Substitutions in an antibody Fv directed at a DUF6898 protein

The target is a DUF6898 domain-containing protein from Caenispirillum, and the sequence used may be just one domain of it.

Target sequence: MAARQPGDVLFEITYQGNVARCSAIDVATNTEVSIVAPATYSRFTLQQNALRKLNRALEAKGQGGR

The site centres on strands carrying V9 to Y15, I25, N30 and E32. Around them lie loop residues Q5 to G7, V27 and A28, and a helix bearing R43, F44 and Q47. The structures and binding effects described here are all predicted by computation, not measured.

Starting Fv: VH: QVQLQESGPGLVKPSETLSLTCTVSGGSISSTRNYWGWIRQPPGKGLEWIGSILFRGRTYYNPSLKSRVTISVDTSKNQFSLKMNSMTAADTAVYYCARGDLTILYGGLSSSYSAFEYWGQGTLVTVSS VL: QSALTQPPSVSGAPGQRVAISCTGSSANLRYEDYIHWYQQLPRTAPKLLIYGNNKRPSGVPDRFSGSQSGTSASLVITGLQPEDEADYFCQSRDLTLNAWVFGTGTKVTVL

A model of the two together, with the target as the first chain:
């Protein structure tokens, strides 16, 4: 997959108590994933973890849609 | 360029429902890079966010208003709307619609943001018997 | 629920520097890391003045600047001009309530 352009991924972070949720949405395919982690994680780390999960989901789709 | 215009009644009776519409020109309501909001301002007072509609229809509402507010989109008319039940005198305000654009933060990847770059001119809604 | 807190008013003579503070909850987990600022001239809609703490949209003079440190943000106007007399609002997003939050507003008076 080519390097991502700015604006390719939308991130949403929310907090509930000591838990954070970060969603990553691929704008082009409308594929959404989420991670849940301790609220002590930096927002950069939350976003990178969600992006990694998103990239795995996109790779699974691209490998021929079983 | 992008223009937003509020329309709806200027006078609403107590206990009735307010319906406002924001017409968007110079841009598409369906853009995945934009979010849309309703904000109000009582005369002589500050700005209060009412609600927003985000990417692909996800909506958020001010918790203090959530029980009586609905925001919806009509893509065929390039409009989004505010419906607010059970109006009282405290709801008298200028109502604005607004558009925000995604901005690049966090090392160059897109993230959701809260800024509103384009605003309608506002419409005064008076709640009076 | 709670708004970002700003002083009700500040004033300065033409050419002077004024600063407007914007303070919220001490818990950084609550708000996104970025503060935005709006200028509202009398009887007009708010206009985006600063976004992402310190970035200026096209057309905003460089005498307007923003900064953020800890739980507080600041808008600074240098070289104060008569046309800068307006209300100024900060704004952020509350990530616990999923809410957009405006500051209480500051009236800037040019003496």
């Amino acid at each position: 997959m080519a390097a991502r352009q700015p604006g390719d991924v939308l991130f949403e972070i929310t907090y509930q108590g000591n838990v954070a949720r970060c969603s990553a949405i691929d704008v082009a395919t409308n594929t959404e994933v989420s991670i849940v982690a301790p609220a002590t994680y930096s927002r950069f780390t939350l976003q990178q973890n969600a992006l990694r999960k998103l990239n795995r989901a996109l790779e699974a789709k691209g490998q021929g849609g079983r | 360029q992008v223009q937003l215009q509020e329309s709806g009644p200027g006078l609403v009776k107590p206990s009735e429902t307010l319906s406002l519409t924001c017409t968007v020109s110079g841009g598409s309501i369906s853009s995945t890079r934009n979010y849309w909001g309703w904000i109000r301002q009582p005369p002589g007072k500050g700005l209060e966010w009412i609600g927003s509609i985000l990417f692909r229809g996800r909506t958020y509402y001010n918790p203090s208003l959530k029980s009586r507010v609905t925001i919806s989109v009509d893509t065929s008319k390039n409009q989004f709307s505010l419906k607010m039940n059970s109006m009282t005198a405290a709801d008298t305000a200028v109502y604005y619609c607004a558009r925000g654009d995604l901005t690049i933060l966090y090392g160059g990847l897109s993230s959701s943001y809260s800024a509103f770059e384009y605003w309608g001119q506002g419409t005064l809604v008076t709640v009076s018997s | 629920q709670s708004a970002l807190t700003q002083p009700p008013s500040v004033s300065g003579a033409p050419g002077q520097r004024v600063a407007i503070s914007c303070t919220g909850s001490s818990a950084n987990l609550r708000y996104e890391d970025y503060i935005h600022w709006y200028q509202q001239l009398p009887r007009t809609a708010p206009k985006l003045l600063i976004y992402g703490n310190n970035k200026r949209p096209s057309g905003v003079p460089d005498r307007f600047s923003g900064s953020q440190s800890g739980t507080s943000a600041s808008l600074v106007i240098t070289g104060l001009q008569p046309e800068d007399e307006a209300d100024y609002f900060c704004q952020s997003r509350d990530l616990t309530l999923n809410a957009w939050v405006f500051g209480t507003g500051t009236k800037v008076t040019v003496l």

Heavy- and light-chain residues carry the prefixes H: and L:, numbered sequentially along each chain; target residues have no prefix. At the outset, CDR-H2 covers L10, I25 and N30 and forms a salt bridge with E32, while CDR-H3 reaches L10, F11 and Q47. The light chain meets E12, Y15 and R43. Each mutant is made from, and compared with, the best design so far, called the parent sequence.

1. The first mutant combines R to N at position H:33, R to S at H:56 and R to D at L:93. The modelled interface deteriorates. In the parent sequence these arginines hydrogen-bond to the G7 backbone, hydrogen-bond to N30 and pair with E12, respectively. An aspartate facing E12 could be repulsive, but the mutant cannot be placed reliably on the target, so its contacts are unknown.

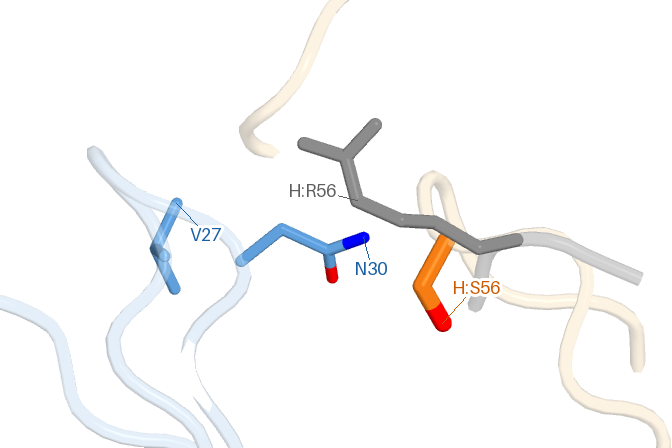
R to S at H:56 is shown near V27 and N30, with the old side chain gray, the new one orange and target residues blue. Here and below, any dashes link polar atoms that lie close in one sampled model; a bond that most other predictions lack is treated as absent in the text.

2. With R to P at position H:58, Y to E at H:106 and L to F at L:95, the modelled interface gets worse. Proline cannot reproduce the salt bridge from H:R58 to E32. L:L95 normally lies against Y15, backbone bonded to backbone, while H:Y106 only grazes R43 and Q47. The binding geometry is again too uncertain to tell which substitution matters.

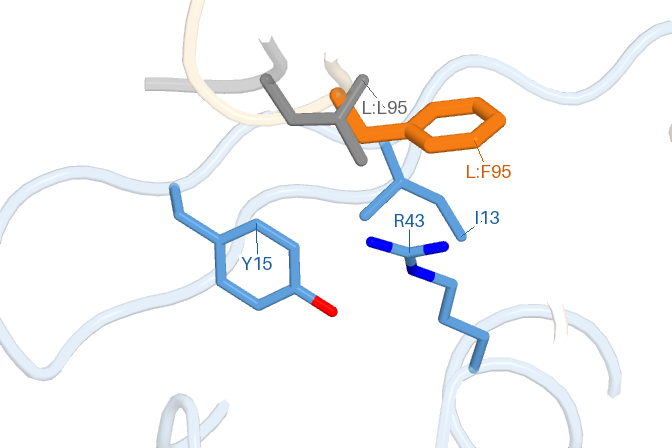
L to F at L:95 is shown with target I13, Y15 and R43.

3. This mutant carries S to N at position H:112, Y to R at L:31 and D to S at L:33. The modelled interface improves greatly. In CDR-H3, H:N112 hydrogen-bonds to the I13 backbone, where serine only brushed L10 and F11. CDR-L1 gives up both the L:31 backbone hydrogen bond and the L:33 salt bridge to R43, and L:R31 merely skims T40, Y41 and S42. The Fv shifts, bringing H:L105 against R43 and H:R58 against I25, while H:R56 trades its hydrogen bond to N30 for one to the A28 backbone. The gain may come from this reseating, though no single substitution can be credited. All three are carried forward in the new parent sequence.

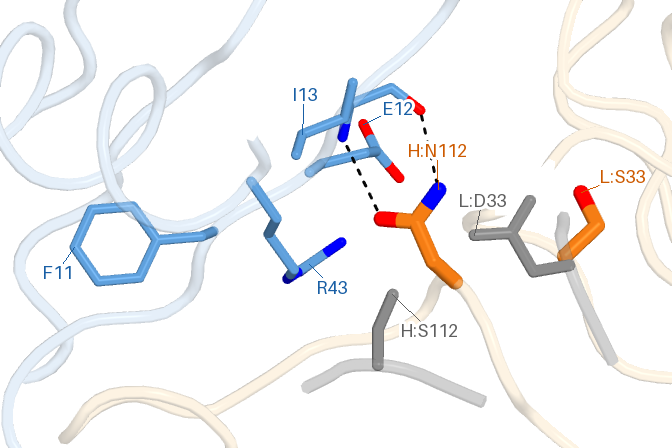
S to N at H:112 and D to S at L:33 are shown with F11, E12, I13 and R43, the old binder overlaid on the new pose.

4. A single substitution, N to H at position L:98, makes the modelled interface deteriorate. This CDR-L3 asparagine hydrogen-bonds to E12 and rests against T14. Histidine touches both but loses the hydrogen bond, suggesting that a well-aimed polar group matters more here than filling space.

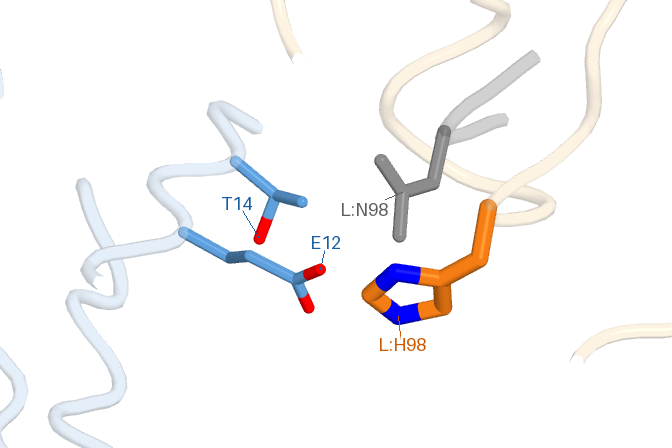
N to H at L:98 is shown beside target E12 and T14.

5. Next come R to T at position H:33, R to I at H:58 and Y to K at H:60, and the modelled interface deteriorates sharply. H:33 loses only a marginal contact with G7. Isoleucine at H:58 still meets I25 but cannot pair with E32. Lysine at H:60 forms a salt bridge with E12, replacing the tyrosine's hydrogen bond and close packing there. H:F55 also leaves I25, and H:L105 leaves R43. The new charge pair apparently cannot make up for these losses.

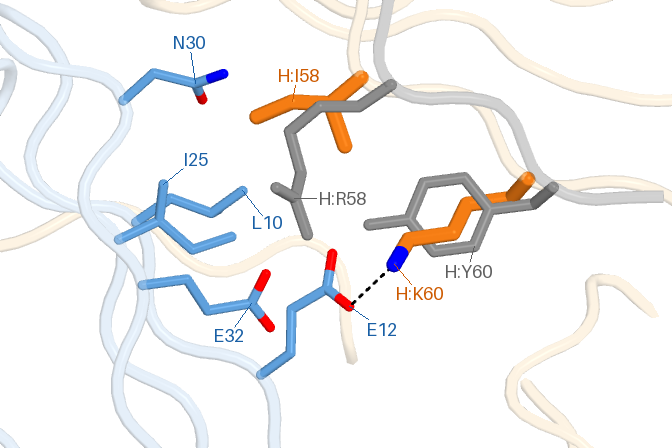
R to I at H:58 and Y to K at H:60 are shown with L10, E12, I25, N30 and E32.

6. Combining G to F at position H:107, Y to S at H:113 and R to N at L:30 leaves the modelled interface much worse. The phenylalanine settles against P6, which glycine only grazed, but the smaller residues at H:113 and L:30 lose their respective contacts with R43 and Y15. The pose shifts, and H:R56 lets go of the V27 and A28 backbone. Either added bulk or lost packing could be responsible.

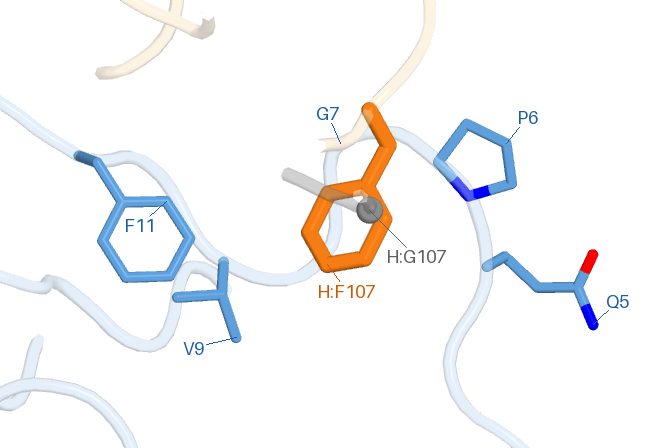
G to F at H:107 is shown with target Q5, P6, G7, V9 and F11.

7. The substitutions are R to Q at position H:56, N to E at H:112 and N to R at L:98. The modelled interface holds about level. Glutamine keeps the hydrogen bond to the A28 backbone, though not to V27. H:E112 exchanges the I13 backbone bond for a salt bridge to R43, and L:R98 pairs with E12 and E32. Meanwhile L:L95 loses its backbone bond to Y15, and H:Y60 its packing against E12. Gains and losses may cancel, and the parent sequence stays.

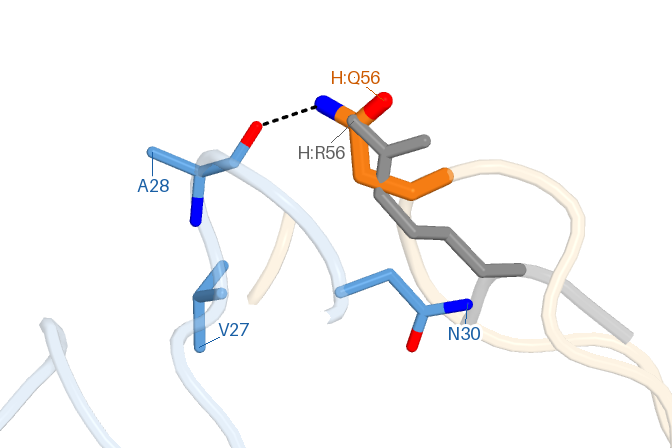
R to Q at H:56 is shown beside target V27, A28 and N30.

8. Changing S to K at position H:111, on its own, causes a large deterioration in the modelled interface. In the parent sequence this CDR-H3 serine hydrogen-bonds to E12. Lysine might be expected to pair with that glutamate, yet it finds no lasting partner. The Fv shifts, gaining contacts at D8 and V9 but pulling H:I104 off P6 and H:L105 off R43. A long, charged side chain probably cannot be accommodated in the parent pose.

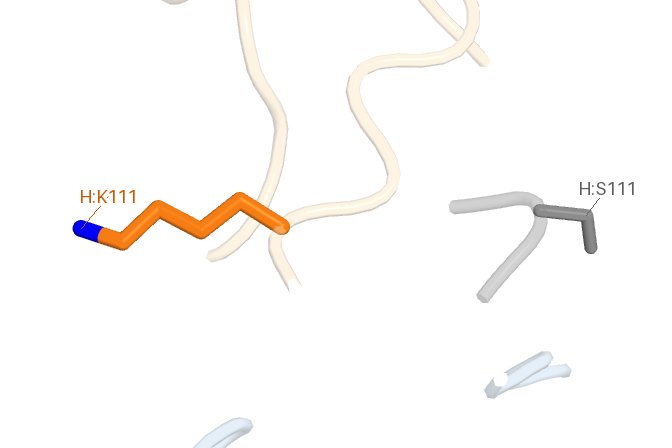
S to K at H:111 is shown with the old binder overlaid on the new pose and no target residue near enough to draw.

9. This mutant has Y to D at position H:106, G to E at H:107 and L to D at L:95. The modelled interface is far poorer. H:Y106 lies across R43, F44 and Q47, with a backbone hydrogen bond to Q47; aspartate keeps none of this, and H:E107 finds no stable contact. L:D95 gains a salt bridge to R43 and still touches Y15, but without the backbone bond. The shifted pose also strips contacts from V27. Charge seems a poor replacement for the tyrosine's broad surface, although that substitution is not isolated.

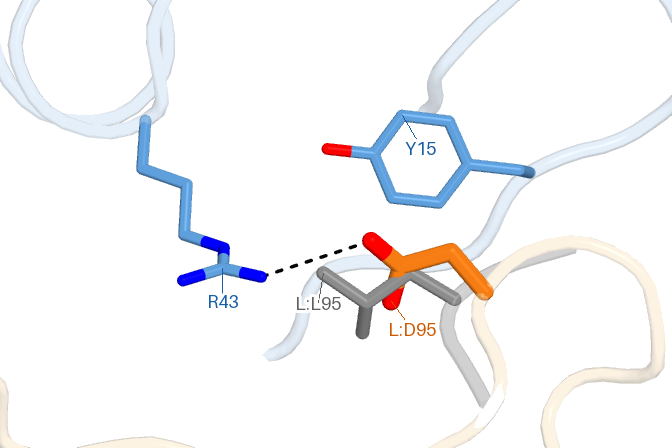
L to D at L:95 is shown with Y15 and R43, the old binder overlaid on the new pose.

10. With L to Q at position H:54, S to R at H:111 and E to L at L:32, the modelled interface deteriorates markedly. H:54 stays peripheral, and L:L32 gains a backbone hydrogen bond to R43. Arginine at H:111, like lysine, loses the bond to E12 and makes no consistent contact. The pose moves, separating H:F55 from V27 and H:R56 from the V27 and A28 backbone. The resemblance to mutant 8 makes H:111 the likeliest cause.

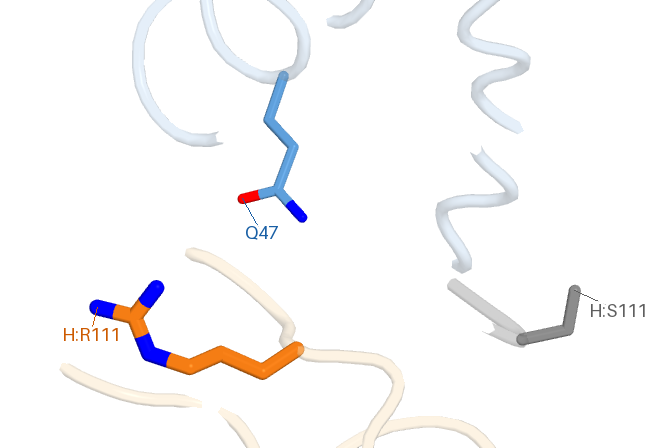
S to R at H:111 is shown with Q47, the old binder overlaid on the new pose.

11. The single substitution S to L at position H:111 improves the modelled interface. Leucine gives up the hydrogen bond to E12 and only brushes that residue, while H:L102 loses its packing against L10 and H:Y106 against Q47. These contacts do not explain the gain. They do suggest that the serine's hydrogen bond is dispensable, and that the trouble with lysine and arginine lies in their length or charge. This mutant becomes the parent sequence.

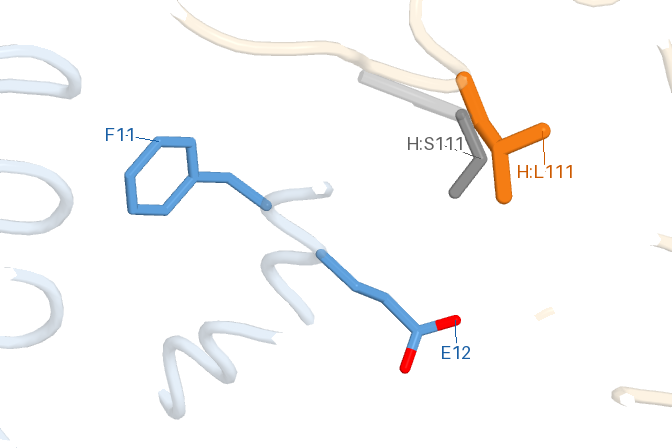
S to L at H:111 is shown beside target F11 and E12.

12. Together, F to G at position H:55, R to Y at H:58 and L to F at H:105 make the modelled interface deteriorate severely. H:F55 covers the hydrophobic patch of L10, I25 and V27, which glycine cannot reach. Tyrosine at H:58 keeps I25 but forfeits the E32 salt bridge, and neighbouring H:R56 and H:Y60 lose hydrogen bonds too. H:F105 retains the leucine's contacts with R43 and Q47, so the damage probably lies in CDR-H2.

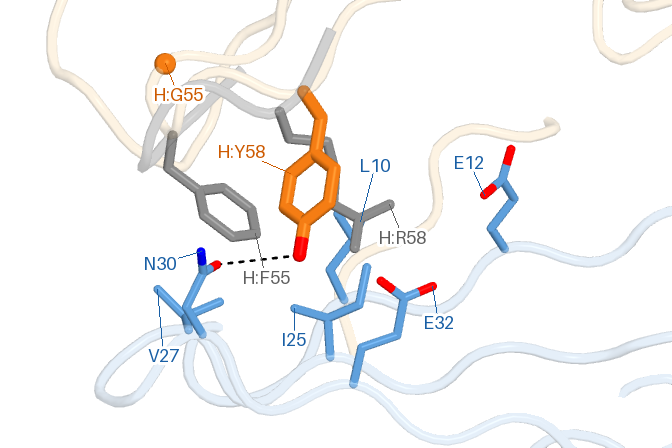
R to Y at H:58 and F to G at H:55 are shown with L10, E12, I25, V27, N30 and E32.

13. After R to L at position H:56, R to G at L:30 and E to G at L:32, the modelled interface is essentially unchanged. Leucine stays against N30 but cannot hydrogen-bond to the V27 and A28 backbone. The two CDR-L1 side chains make little or no contact in this parent, and without them L:R31 reaches Y15 and the G17 backbone. The H:56 hydrogen bonds thus appear either modest in value or offset elsewhere. The parent sequence is retained.

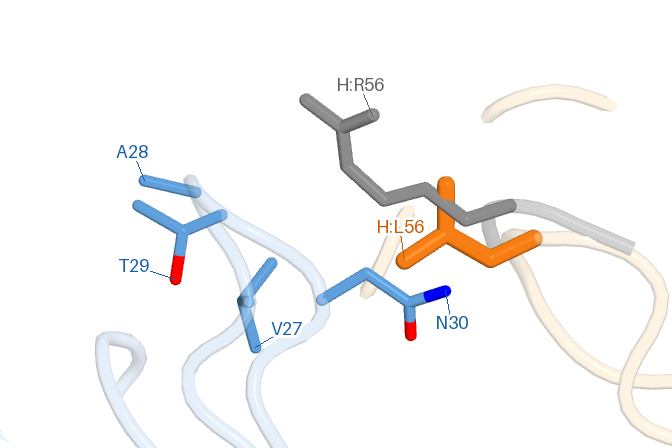
R to L at H:56 is shown with target V27, A28, T29 and N30.

14. This mutant joins T to L at position H:32, G to F at H:107 and G to L at H:108. The modelled interface deteriorates substantially. H:32 keeps its contact with V27. Where the glycines lay lightly along the target's N-terminal segment, H:F107 now presses against G7 and bonds to the V9 backbone, while H:L108 only skims V9 and F11. The pose shifts, taking H:I104 off P6 and H:L105 off R43 and Q47. The loop may need glycine's small size or flexibility to lie properly.

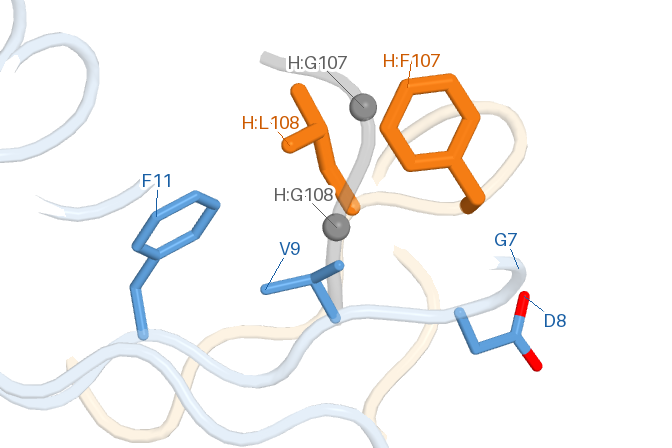
G to F at H:107 and G to L at H:108 are shown with G7, D8, V9 and F11, the old binder overlaid on the new pose.

15. Substituting N to S at position L:98 makes no real difference to the modelled interface. Serine loses the packing against T14 but keeps the hydrogen bond to E12. Taken with the histidine and arginine mutants, this points to a polar link with E12 as the useful feature here. The parent sequence keeps its asparagine.

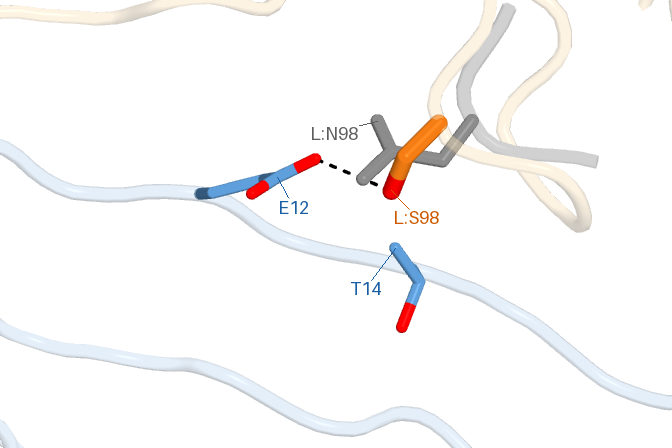
N to S at L:98 is shown beside target E12 and T14.

16. With N to D at position H:112, the modelled interface stays about the same. In the current parent the asparagine hydrogen-bonds to R43, and aspartate turns that into a salt bridge. The extra attraction may be offset by the cost of taking a charge out of water. The substitution is not carried forward.

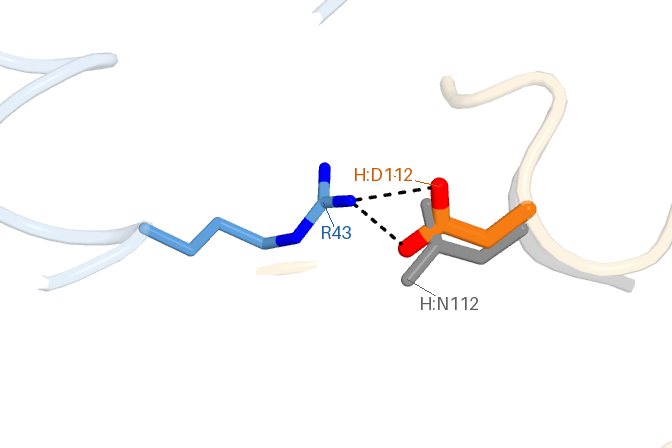
N to D at H:112 is shown with target R43.

The best design overall is mutant 11, which carries S to L at H:111, S to N at H:112, Y to R at L:31 and D to S at L:33. Its modelled interface is far better than the starting one, though predicted with only moderate confidence.

Final Fv: VH: QVQLQESGPGLVKPSETLSLTCTVSGGSISSTRNYWGWIRQPPGKGLEWIGSILFRGRTYYNPSLKSRVTISVDTSKNQFSLKMNSMTAADTAVYYCARGDLTILYGGLSLNYSAFEYWGQGTLVTVSS VL: QSALTQPPSVSGAPGQRVAISCTGSSANLRRESYIHWYQQLPRTAPKLLIYGNNKRPSGVPDRFSGSQSGTSASLVITGLQPEDEADYFCQSRDLTLNAWVFGTGTKVTVL

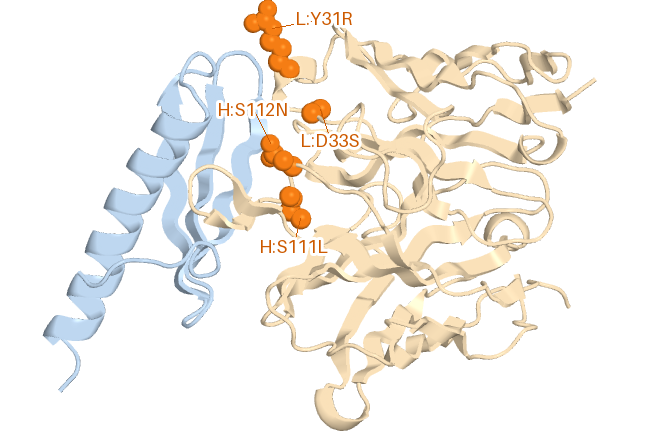
The final complex is shown with the target pale blue, the binder pale orange and side chains that differ from the start as orange spheres.

Against this target, the predictions favor a large hydrophobic side chain at H:55 over L10, I25 and V27, flanked by H:R58 pairing with E32 and H:Y60 meeting E12. In CDR-H3, they favor hydrophobic or aromatic residues at H:104 to H:106, covering P6, R43 and F44, and glycines at H:107 and H:108. These lead into H:L109, which bonds backbone to backbone with P6, V9 and F11. L:L95 makes a similar backbone link to Y15. These preferences rest on the modelled contacts and on combined substitutions, so their individual weights are uncertain.

Single substitutions give firmer guidance. The predictions favor leucine over serine at H:111, a side chain that hydrogen-bonds to E12 at L:98, and either asparagine or aspartate at H:112. They argue against a long positive side chain at H:111 and histidine at L:98. More tentatively, they disfavor bulk at the CDR-H3 glycines, acids at H:106, and new salt bridges gained at the expense of existing packing or backbone hydrogen bonds.